# A nanobody against a DUF2314 protein, substitution by substitution

We began with a nanobody of 125 residues, sitting with its CDR2 and CDR3 loops against a DUF2314 domain-containing protein from Pseudomonadota. The target chain may represent just one domain of that protein.

The target sequence: MSLAELKTDGWELEDGEARHAEAPTTFEIPPAVERNSLQPGQIVKLMFRIALSDANGEESEHTERMWVIVGGRVGTFYVGTLDNDAGCTNEFKAGLKVVFAPRHVIQIWRES

The starting nanobody: QVQLVESGGGSVQAGGSLRLSCAASGKTFSIYAMGWFRQAPGKEREGVAALGKILGRTYYADSVKGRFTVSLDNAKNTVYLQMNSLKPEDTALYYCAALTVAGGLRSLDELADYWGQGTQVTVSA

The two are predicted to dock like this:
Amino acid sequence: MSLAELKTDGWELEDGEARHAEAPTTFEIPPAVERNSLQPGQIVKLMFRIALSDANGEESEHTERMWVIVGGRVGTFYVGTLDNDAGCTNEFKAGLKVVFAPRHVIQIWRES
Amino acid sequence: QVQLVESGGGSVQAGGSLRLSCAASGKTFSIYAMGWFRQAPGKEREGVAALGKILGRTYYADSVKGRFTVSLDNAKNTVYLQMNSLKPEDTALYYCAALTVAGGLRSLDELADYWGQGTQVTVSA
């Protein structure tokens, strides 16, 4: 199974583990054990890269940090439901089902 | 739920063209992507072409690039596969599939929620 890729699909999820490795003290992510043991109903933050074309055909990349409600698993991946709308486009709205890996999780929602 | 109905299959000589159609009905607003797969006798099913409804991106298998074109008529919820310069190796049962989960277009077969019954394409030498 392959995930969305920016060149092929026009969007992709940023690898949070890679971003953490590059800047461990300024880009913190949840421990791997927590990211690998998510349960349905938990809420996680993912980073979306989205490529959009303007009216002149010029392409721009946008990064959106969006909340996703964890649903279930497909193989080694999770399927979740987008819990907010993207700011850069009308195409990514709450209710969209998305596939993601533990490495994409940059935050786990915690109620206080 | 979504129903998918293929049409346009048939027999053609090598070098010919065919256009397949796949009409979607039901809760079509939930469809993220649609695509075409094929299965020849004795072979595994393979992805041919896919189109994402949200961002309009397309994907083609290397074996069909430049010969096949996938397109969408949003008003009719119908995806098309224009097949040009057909070869005997393109002979297969062609399936339409739909995906309601946003993943990679190349993973459509693993995530597809809905499948058509298939339409036969036969290309004679």

Every structure and every effect on binding here was inferred by computation, and none was observed in an experiment. Residues are numbered sequentially along each chain, without an antibody numbering scheme.

In CDR3, Val101 and Ala102 lay against the target strand running from Leu96 to Val99, with Ala102 pairing backbone to backbone. The rest of that loop followed the target's N-terminus, where the binder's Arg106 formed a salt bridge with Glu5. In CDR2, Ile54 and Leu55 rested on target Glu91 and Phe92, while Arg57 reached target Glu59. From CDR1, Tyr32 hydrogen-bonded to target Trp11.

Each round was made from the best design so far, which we'll call the template, and compared with it.

## Round 1: T100E

With T100E, the nanobody was about as likely to bind as before, by the model. Thr100 in CDR3 had only grazed target Lys97, and glutamate formed a salt bridge with it. Such a pair may repay little more than the cost of taking both charges out of water. The template stayed as it was.

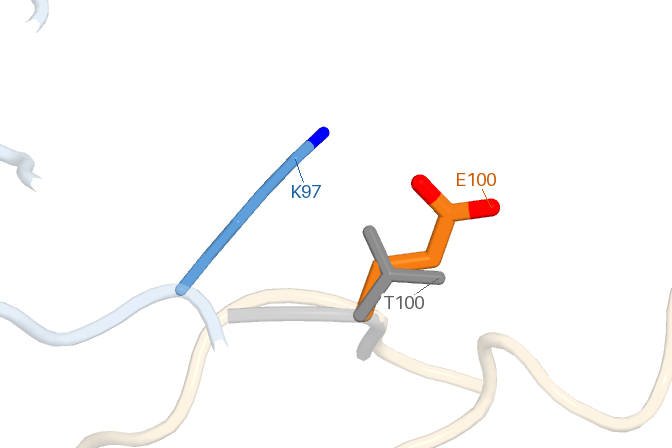
T100E is shown beside target Lys97, with the old side chain gray, the new one orange and target residues blue. Dashes in these pictures mark polar contacts in a single prediction; the text counts only contacts that most of the models share.

## Round 2: V101D

Next door, V101D made the modelled interface deteriorate sharply. Valine had nestled against target Val79, Lys97, Val98 and Val99, whereas the aspartate variant had no reliable placement at all. Despite the nearby lysine, this patch is mostly hydrocarbon and probably a poor home for a carboxylate. We kept valine.

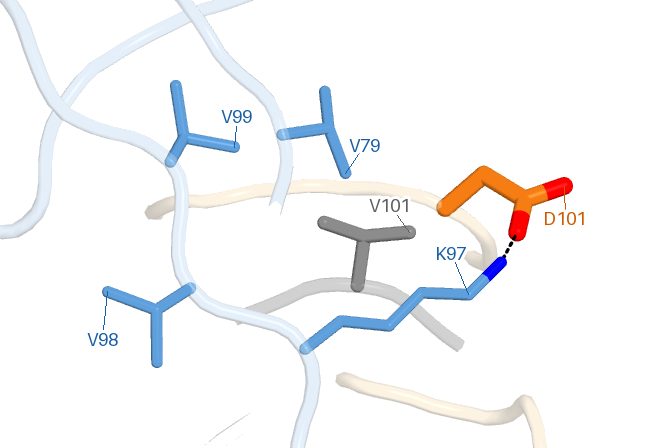
V101D is shown with target Val79, Lys97, Val98 and Val99.

## Round 3: I54R, T58S and D109E

Together, I54R, T58S and D109E improved the modelled interface. In CDR2, Arg54 still lay against target Glu91 but gave up isoleucine's contact with Phe92. Ser58 only brushed target Thr8, as threonine had, and position 109 in CDR3 made no lasting contact either way. Elsewhere, the binder's Tyr32 gained packing on Trp11, Leu55 left Glu91, and Ser107 lost a hydrogen bond to Ser2.

A positive charge near Glu91 is plausibly helpful, though no substitution can be credited alone. All three entered the template.

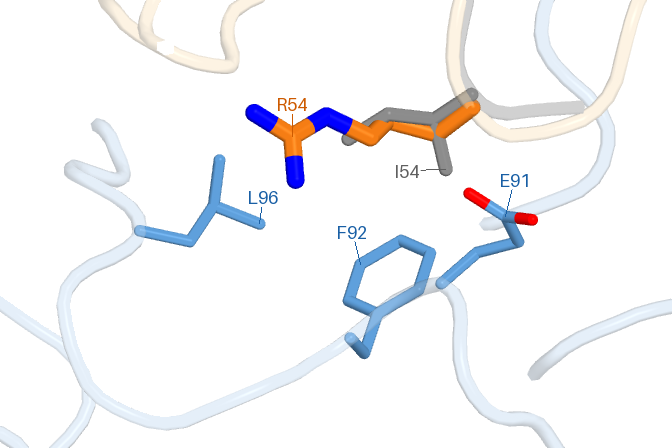
I54R is shown with target Glu91, Phe92 and Leu96.

## Round 4: R57T, G104I and E110M

The combination of R57T, G104I and E110M was far less likely to bind, by the model, and yielded no dependable pose. Arg57 in CDR2 had bridged to target Glu59 and hydrogen-bonded to the backbone of Ala51, a reach threonine lacks. In CDR3, Gly104 had paired with the backbone of target Ser2, and Glu110 had bonded to that of Met1. Any of these could have mattered, and we kept none of the substitutions.

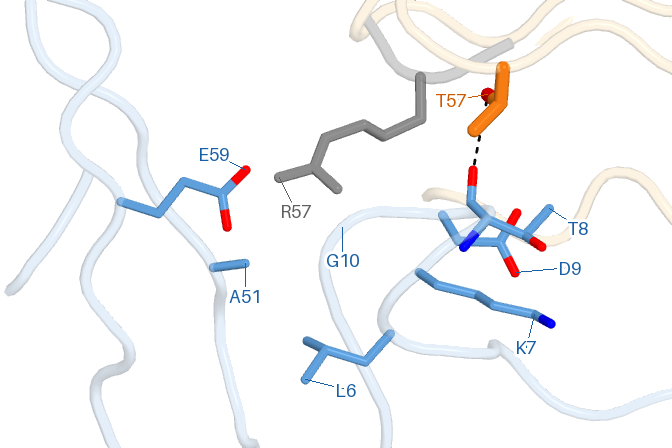
R57T is shown with target residues including Asp9, Gly10, Ala51 and Glu59.

## Round 5: T100N, R106I and E110G

Under T100N, R106I and E110G, all in CDR3, the modelled interface deteriorated severely, and the nanobody could not be placed with confidence. Thr100 had had little contact to lose. But isoleucine could not replace Arg106's salt bridge with target Glu5, and glycine had no side chain to hold target Met1 as Glu110 had. The template stood.

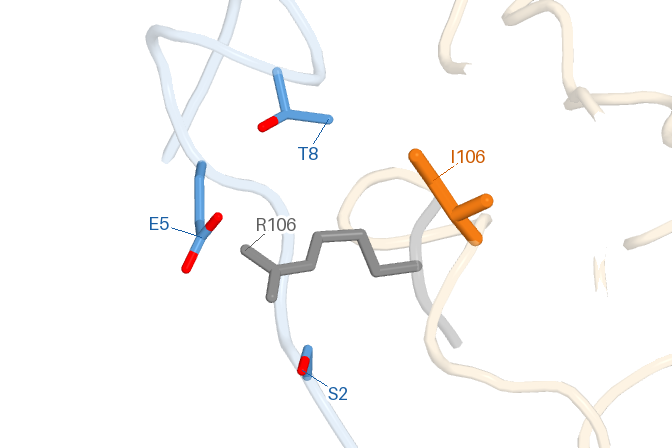
R106I is shown near target Ser2, Glu5 and Thr8, with the variant laid onto the earlier design's pose.

## Round 6: T100E

Tried on the current template, T100E left the modelled interface essentially level. Once more, a glancing contact with target Lys97 became a salt bridge, so drawing a new bond did not by itself make a better design. Threonine remained.

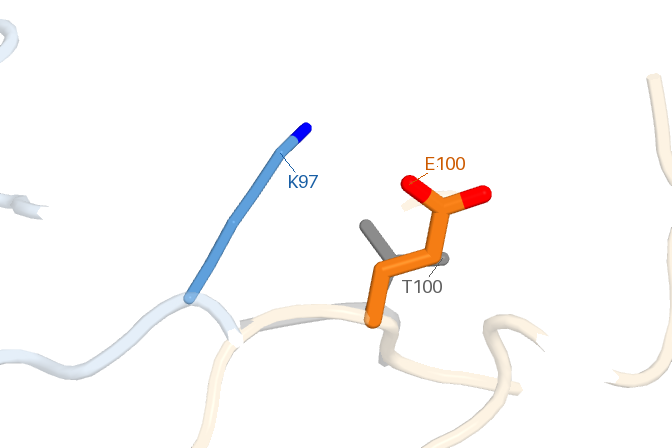
T100E is shown next to target Lys97.

## Round 7: Y32R, R54H and G104A

Y32R, R54H and G104A gave a design much less likely to bind, by the model. Arg32 touched target Leu96 but abandoned tyrosine's hydrogen bond and packing with Trp11. His54 stayed on target Glu91 and added a hydrogen bond. Ala104 pressed against target Ser2 and Leu3 without glycine's backbone bond to Ser2.

The binder's Arg57 also switched its backbone partner from Ala51 to Lys7, and Tyr59 left Thr8. Losing the Trp11 contact seems a reasonable suspect, but it was never isolated. We set the variant aside.

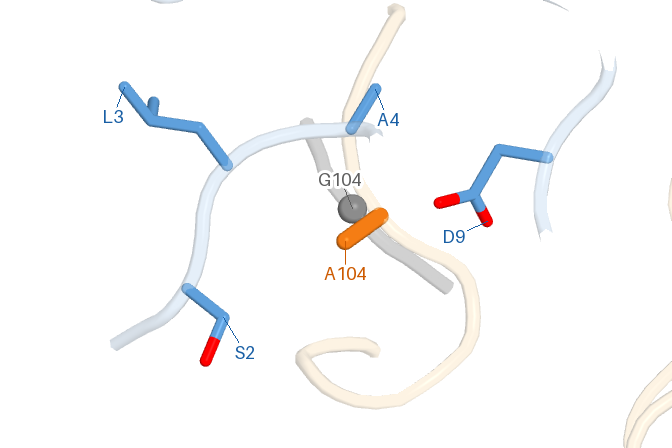
G104A is shown with target Ser2, Leu3, Ala4 and Asp9.

## Round 8: R54E, S58Y and R106Q

A steep deterioration of the modelled interface followed R54E, S58Y and R106Q, leaving no trustworthy pose. Glu54 put a negative charge where arginine had rested on target Glu91, and neutral Gln106 could not form the salt bridge to target Glu5. Tyr58 added bulk where serine had scarcely met target Thr8. Removing positive charge opposite acidic residues may explain the result. Nothing was carried forward.

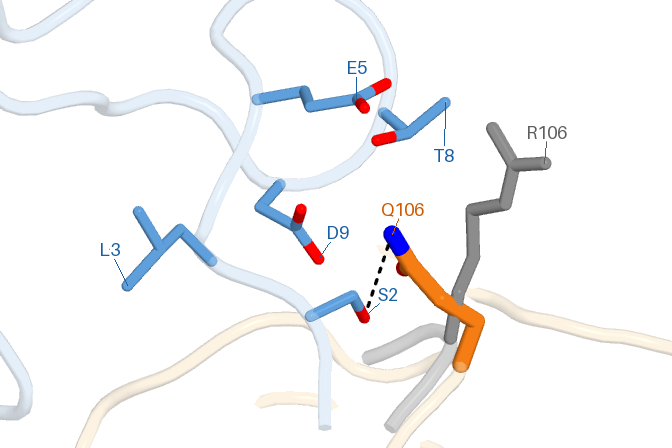
R106Q is shown with target residues including Ser2, Glu5 and Asp9.

## Round 9: Y32L, S107H and L111N

By the model, Y32L, S107H and L111N made binding far less likely, and no convincing pose emerged. Leucine lacked the ring and hydroxyl that Tyr32 had offered target Trp11. In CDR3, histidine was much larger than Ser107, which had fitted against target Met1 and Ser2, and polar asparagine replaced the leucine that had rested on Met1. We could not separate these effects, and the template held.

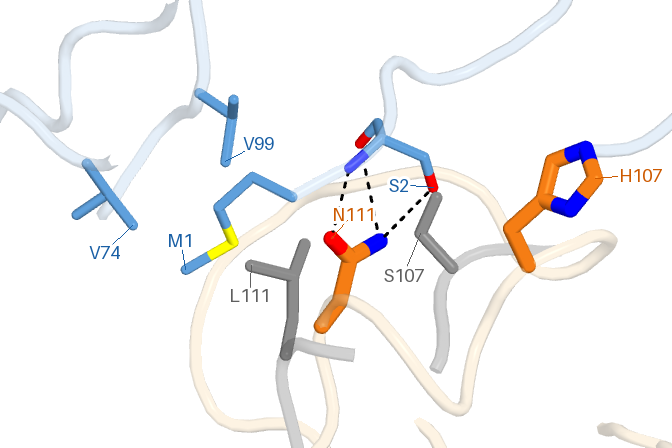
L111N and S107H are shown with target Met1, Ser2, Val74 and Val99.

## Round 10: Y32W

On its own, Y32W improved the modelled interface. Tryptophan gave up the hydrogen bond to target Trp11 but spread across Trp11, Phe92 and Leu96, so the larger ring probably covered this hydrophobic patch more fully. The binder's Leu111 also gained target Val99, although Gly104 lost its backbone bond to Ser2. Trp32 joined the template.

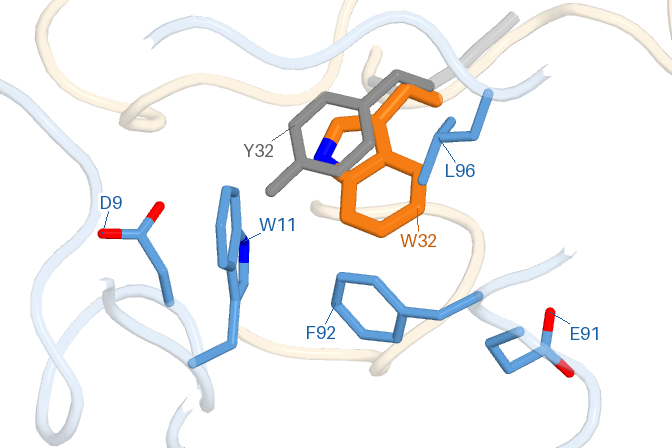
Y32W is shown with target residues including Trp11, Phe92 and Leu96.

## Round 11: W32Y, T100E and R106G

With W32Y, T100E and R106G, the modelled interface deteriorated greatly. Tyr32 recovered the hydrogen bond to target Trp11 but surrendered tryptophan's broad packing, and Glu100 bridged to target Lys97. Gly106 lost the salt bridge to target Glu5 and hardly reached Ser2. Since T100E had been neutral alone, the other substitutions were the likelier causes. We kept the template.

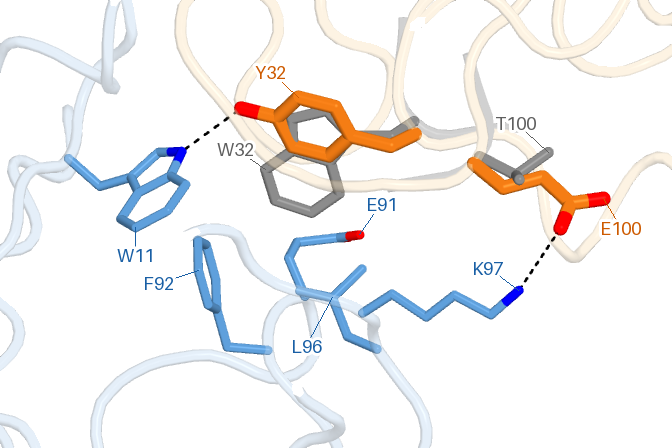
W32Y and T100E are shown with target residues including Trp11, Phe92, Leu96 and Lys97.

## Round 12: V101I

V101I made no appreciable difference to the modelled interface. Isoleucine stayed on target Lys97 and Val98, touching Val79 in place of Val99. Read alongside V101D, this suggested that the site wants a hydrophobic side chain and tolerates a little extra size. Valine stayed.

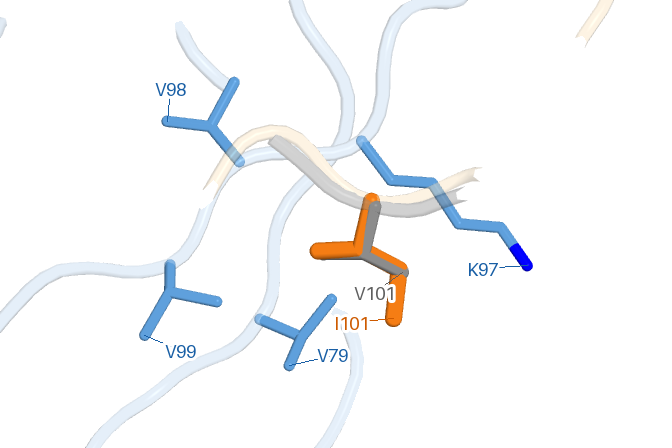
V101I is shown with target Val79, Lys97, Val98 and Val99.

## Round 13: T100E, R106G and S107G

The design carrying T100E, R106G and S107G was less likely to bind, by the model. Glu100 again paired with target Lys97, while Gly106 again forfeited target Glu5. Gly107 lost serine's packing on target Met1 but hydrogen-bonded to Ser2 through its backbone. Even a new salt bridge from the binder's Arg54 to Glu91 did not compensate. Suspicion fell again on removing Arg106, and the template was unchanged.

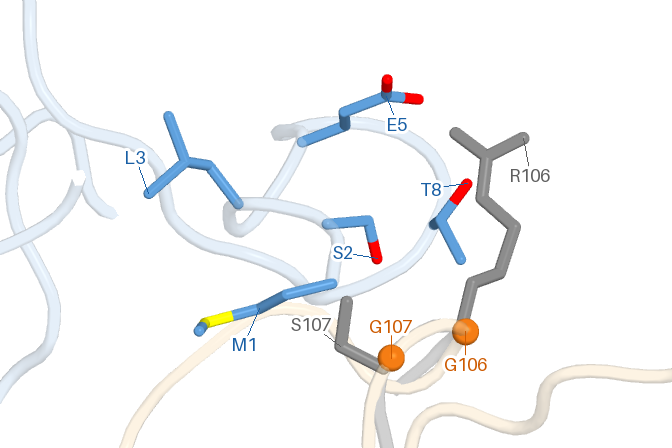
S107G and R106G are shown with target residues including Met1, Ser2 and Glu5.

## Round 14: W32Y, L99S and S107G

W32Y, L99S and S107G produced a design more likely to bind, by the model. Tyr32 traded tryptophan's packing for the hydrogen bond to target Trp11. Gly107 paired backbone to backbone with target Met1, replacing serine's contacts with Met1 and Ser2. The binder's position 99, in CDR3, had no steady target contact as leucine or serine.

Around them, the binder's Thr100 bonded to Lys97, Arg54 bonded to the backbone of Glu91, and Val101 reached Val79, while Leu111 left Met1. Perhaps CDR3 settled differently, but the contacts do not say which substitution helped. Tyrosine had, after all, trailed tryptophan when they were compared directly. All three entered the template.

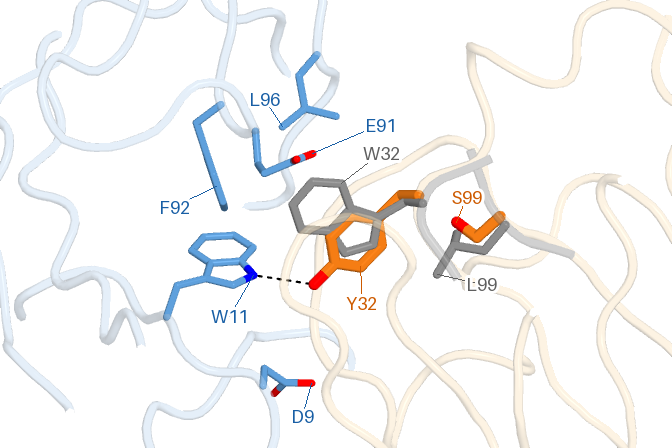
W32Y and L99S are shown with target residues including Trp11, Phe92 and Leu96.

## Round 15: G103H

The modelled interface deteriorated with G103H. Both glycine and histidine at this CDR3 position only skimmed the target, around Ser2, Ala4, Trp11 and Val99. Yet the binder's Gly107 lost its backbone bond to Met1, and Arg54 lost its own to Glu91. The ring may have disturbed the loop's fit without earning a firm contact, so we retained glycine.

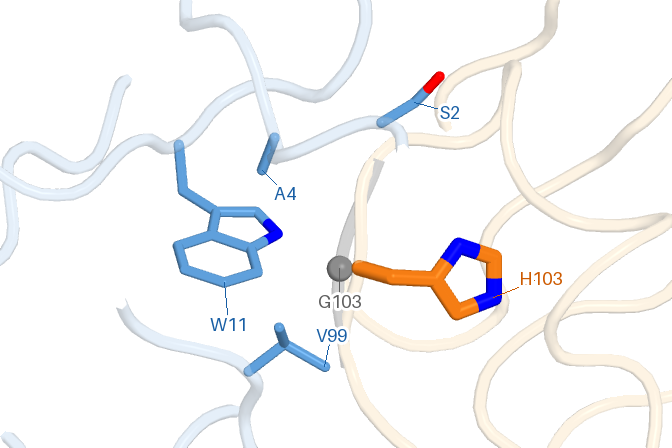
G103H is shown with target Ser2, Ala4, Trp11 and Val99.

## Round 16: V101N, G103N and G107P

After V101N, G103N and G107P, binding was much less likely, by the model, with no settled pose. Asn101 brought a polar group to the patch around target Val79 and Val98, and Asn103 added a side chain where histidine had fared poorly. Proline stiffened the backbone at 107, where glycine had paired with target Met1, and removed its amide hydrogen. Each was a plausible liability, and none was adopted.

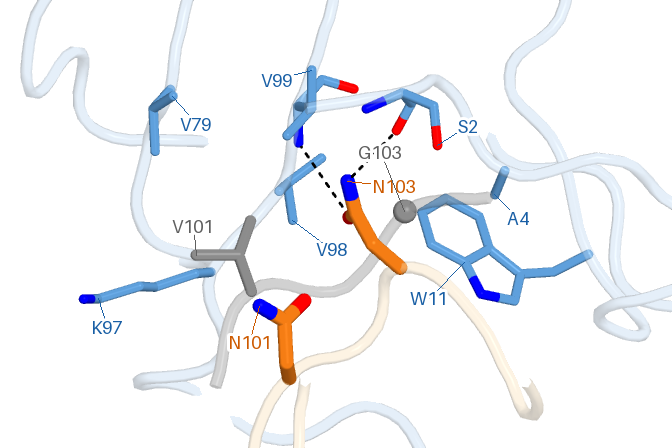
G103N and V101N are shown with target residues including Trp11, Val79, Lys97 and Val98.

## Round 17: A102L, G107E and L111P

A102L, G107E and L111P caused the modelled interface to deteriorate badly, and the nanobody's position became uncertain. Ala102 had tucked against target Trp11, Leu96 and Val98 while pairing with the backbone of Lys97 and Val99, so leucine may have been too large. Glu107 added charge and bulk beside target Met1, and proline constrained the loop where Leu111 had touched target Ser2. The template remained.

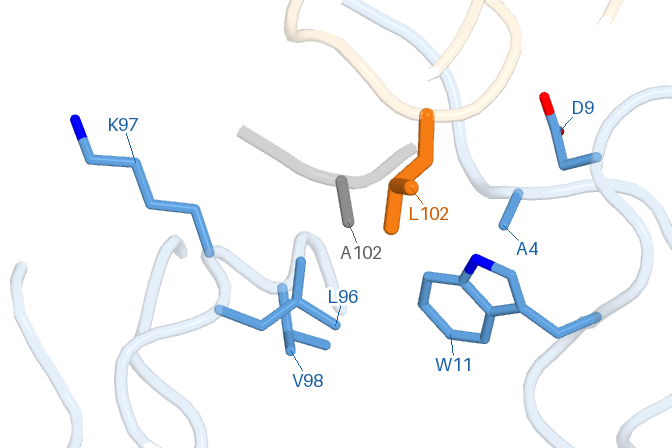
A102L is shown with target residues including Trp11, Leu96, Lys97 and Val98.

## The resulting design and what the target wants

The best design came from round 14 and carried I54R, T58S, L99S, S107G and D109E. By the model, it was far more likely to bind than the starting nanobody, and its interface was predicted with confidence.

Its sequence: QVQLVESGGGSVQAGGSLRLSCAASGKTFSIYAMGWFRQAPGKEREGVAALGKRLGRSYYADSVKGRFTVSLDNAKNTVYLQMNSLKPEDTALYYCAASTVAGGLRGLEELADYWGQGTQVTVSA

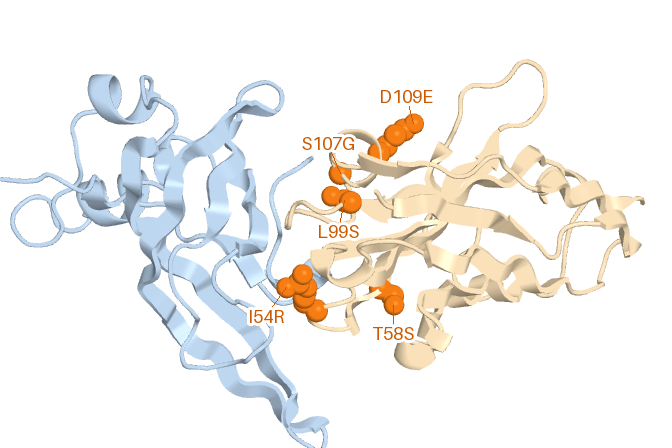
The whole final complex is shown with the target pale blue, the binder pale orange and the side chains that differ from the start as orange spheres.

The predictions favored a close fit of CDR3 to the target's Leu96 to Val99 strand, with valine or isoleucine at binder position 101 and glycine at 103. Small residues at 102 and 104 preserved backbone pairing, though their replacements were tried only in combinations. Glycine at 107 suited the best design, against target Met1.

They also favored an aromatic residue at binder position 32, facing target Trp11, with Leu55 covering the same patch. Arginines at 54, 57 and 106 met target Glu91, Glu59 and Glu5. Every variant that removed one fared worse, always alongside other substitutions.

What the predictions discouraged was a charged or polar side chain at 101, bulk in the glycine-rich stretch of CDR3, and loss of positive charge opposite those glutamates. An extra salt bridge to target Lys97 brought no predicted gain.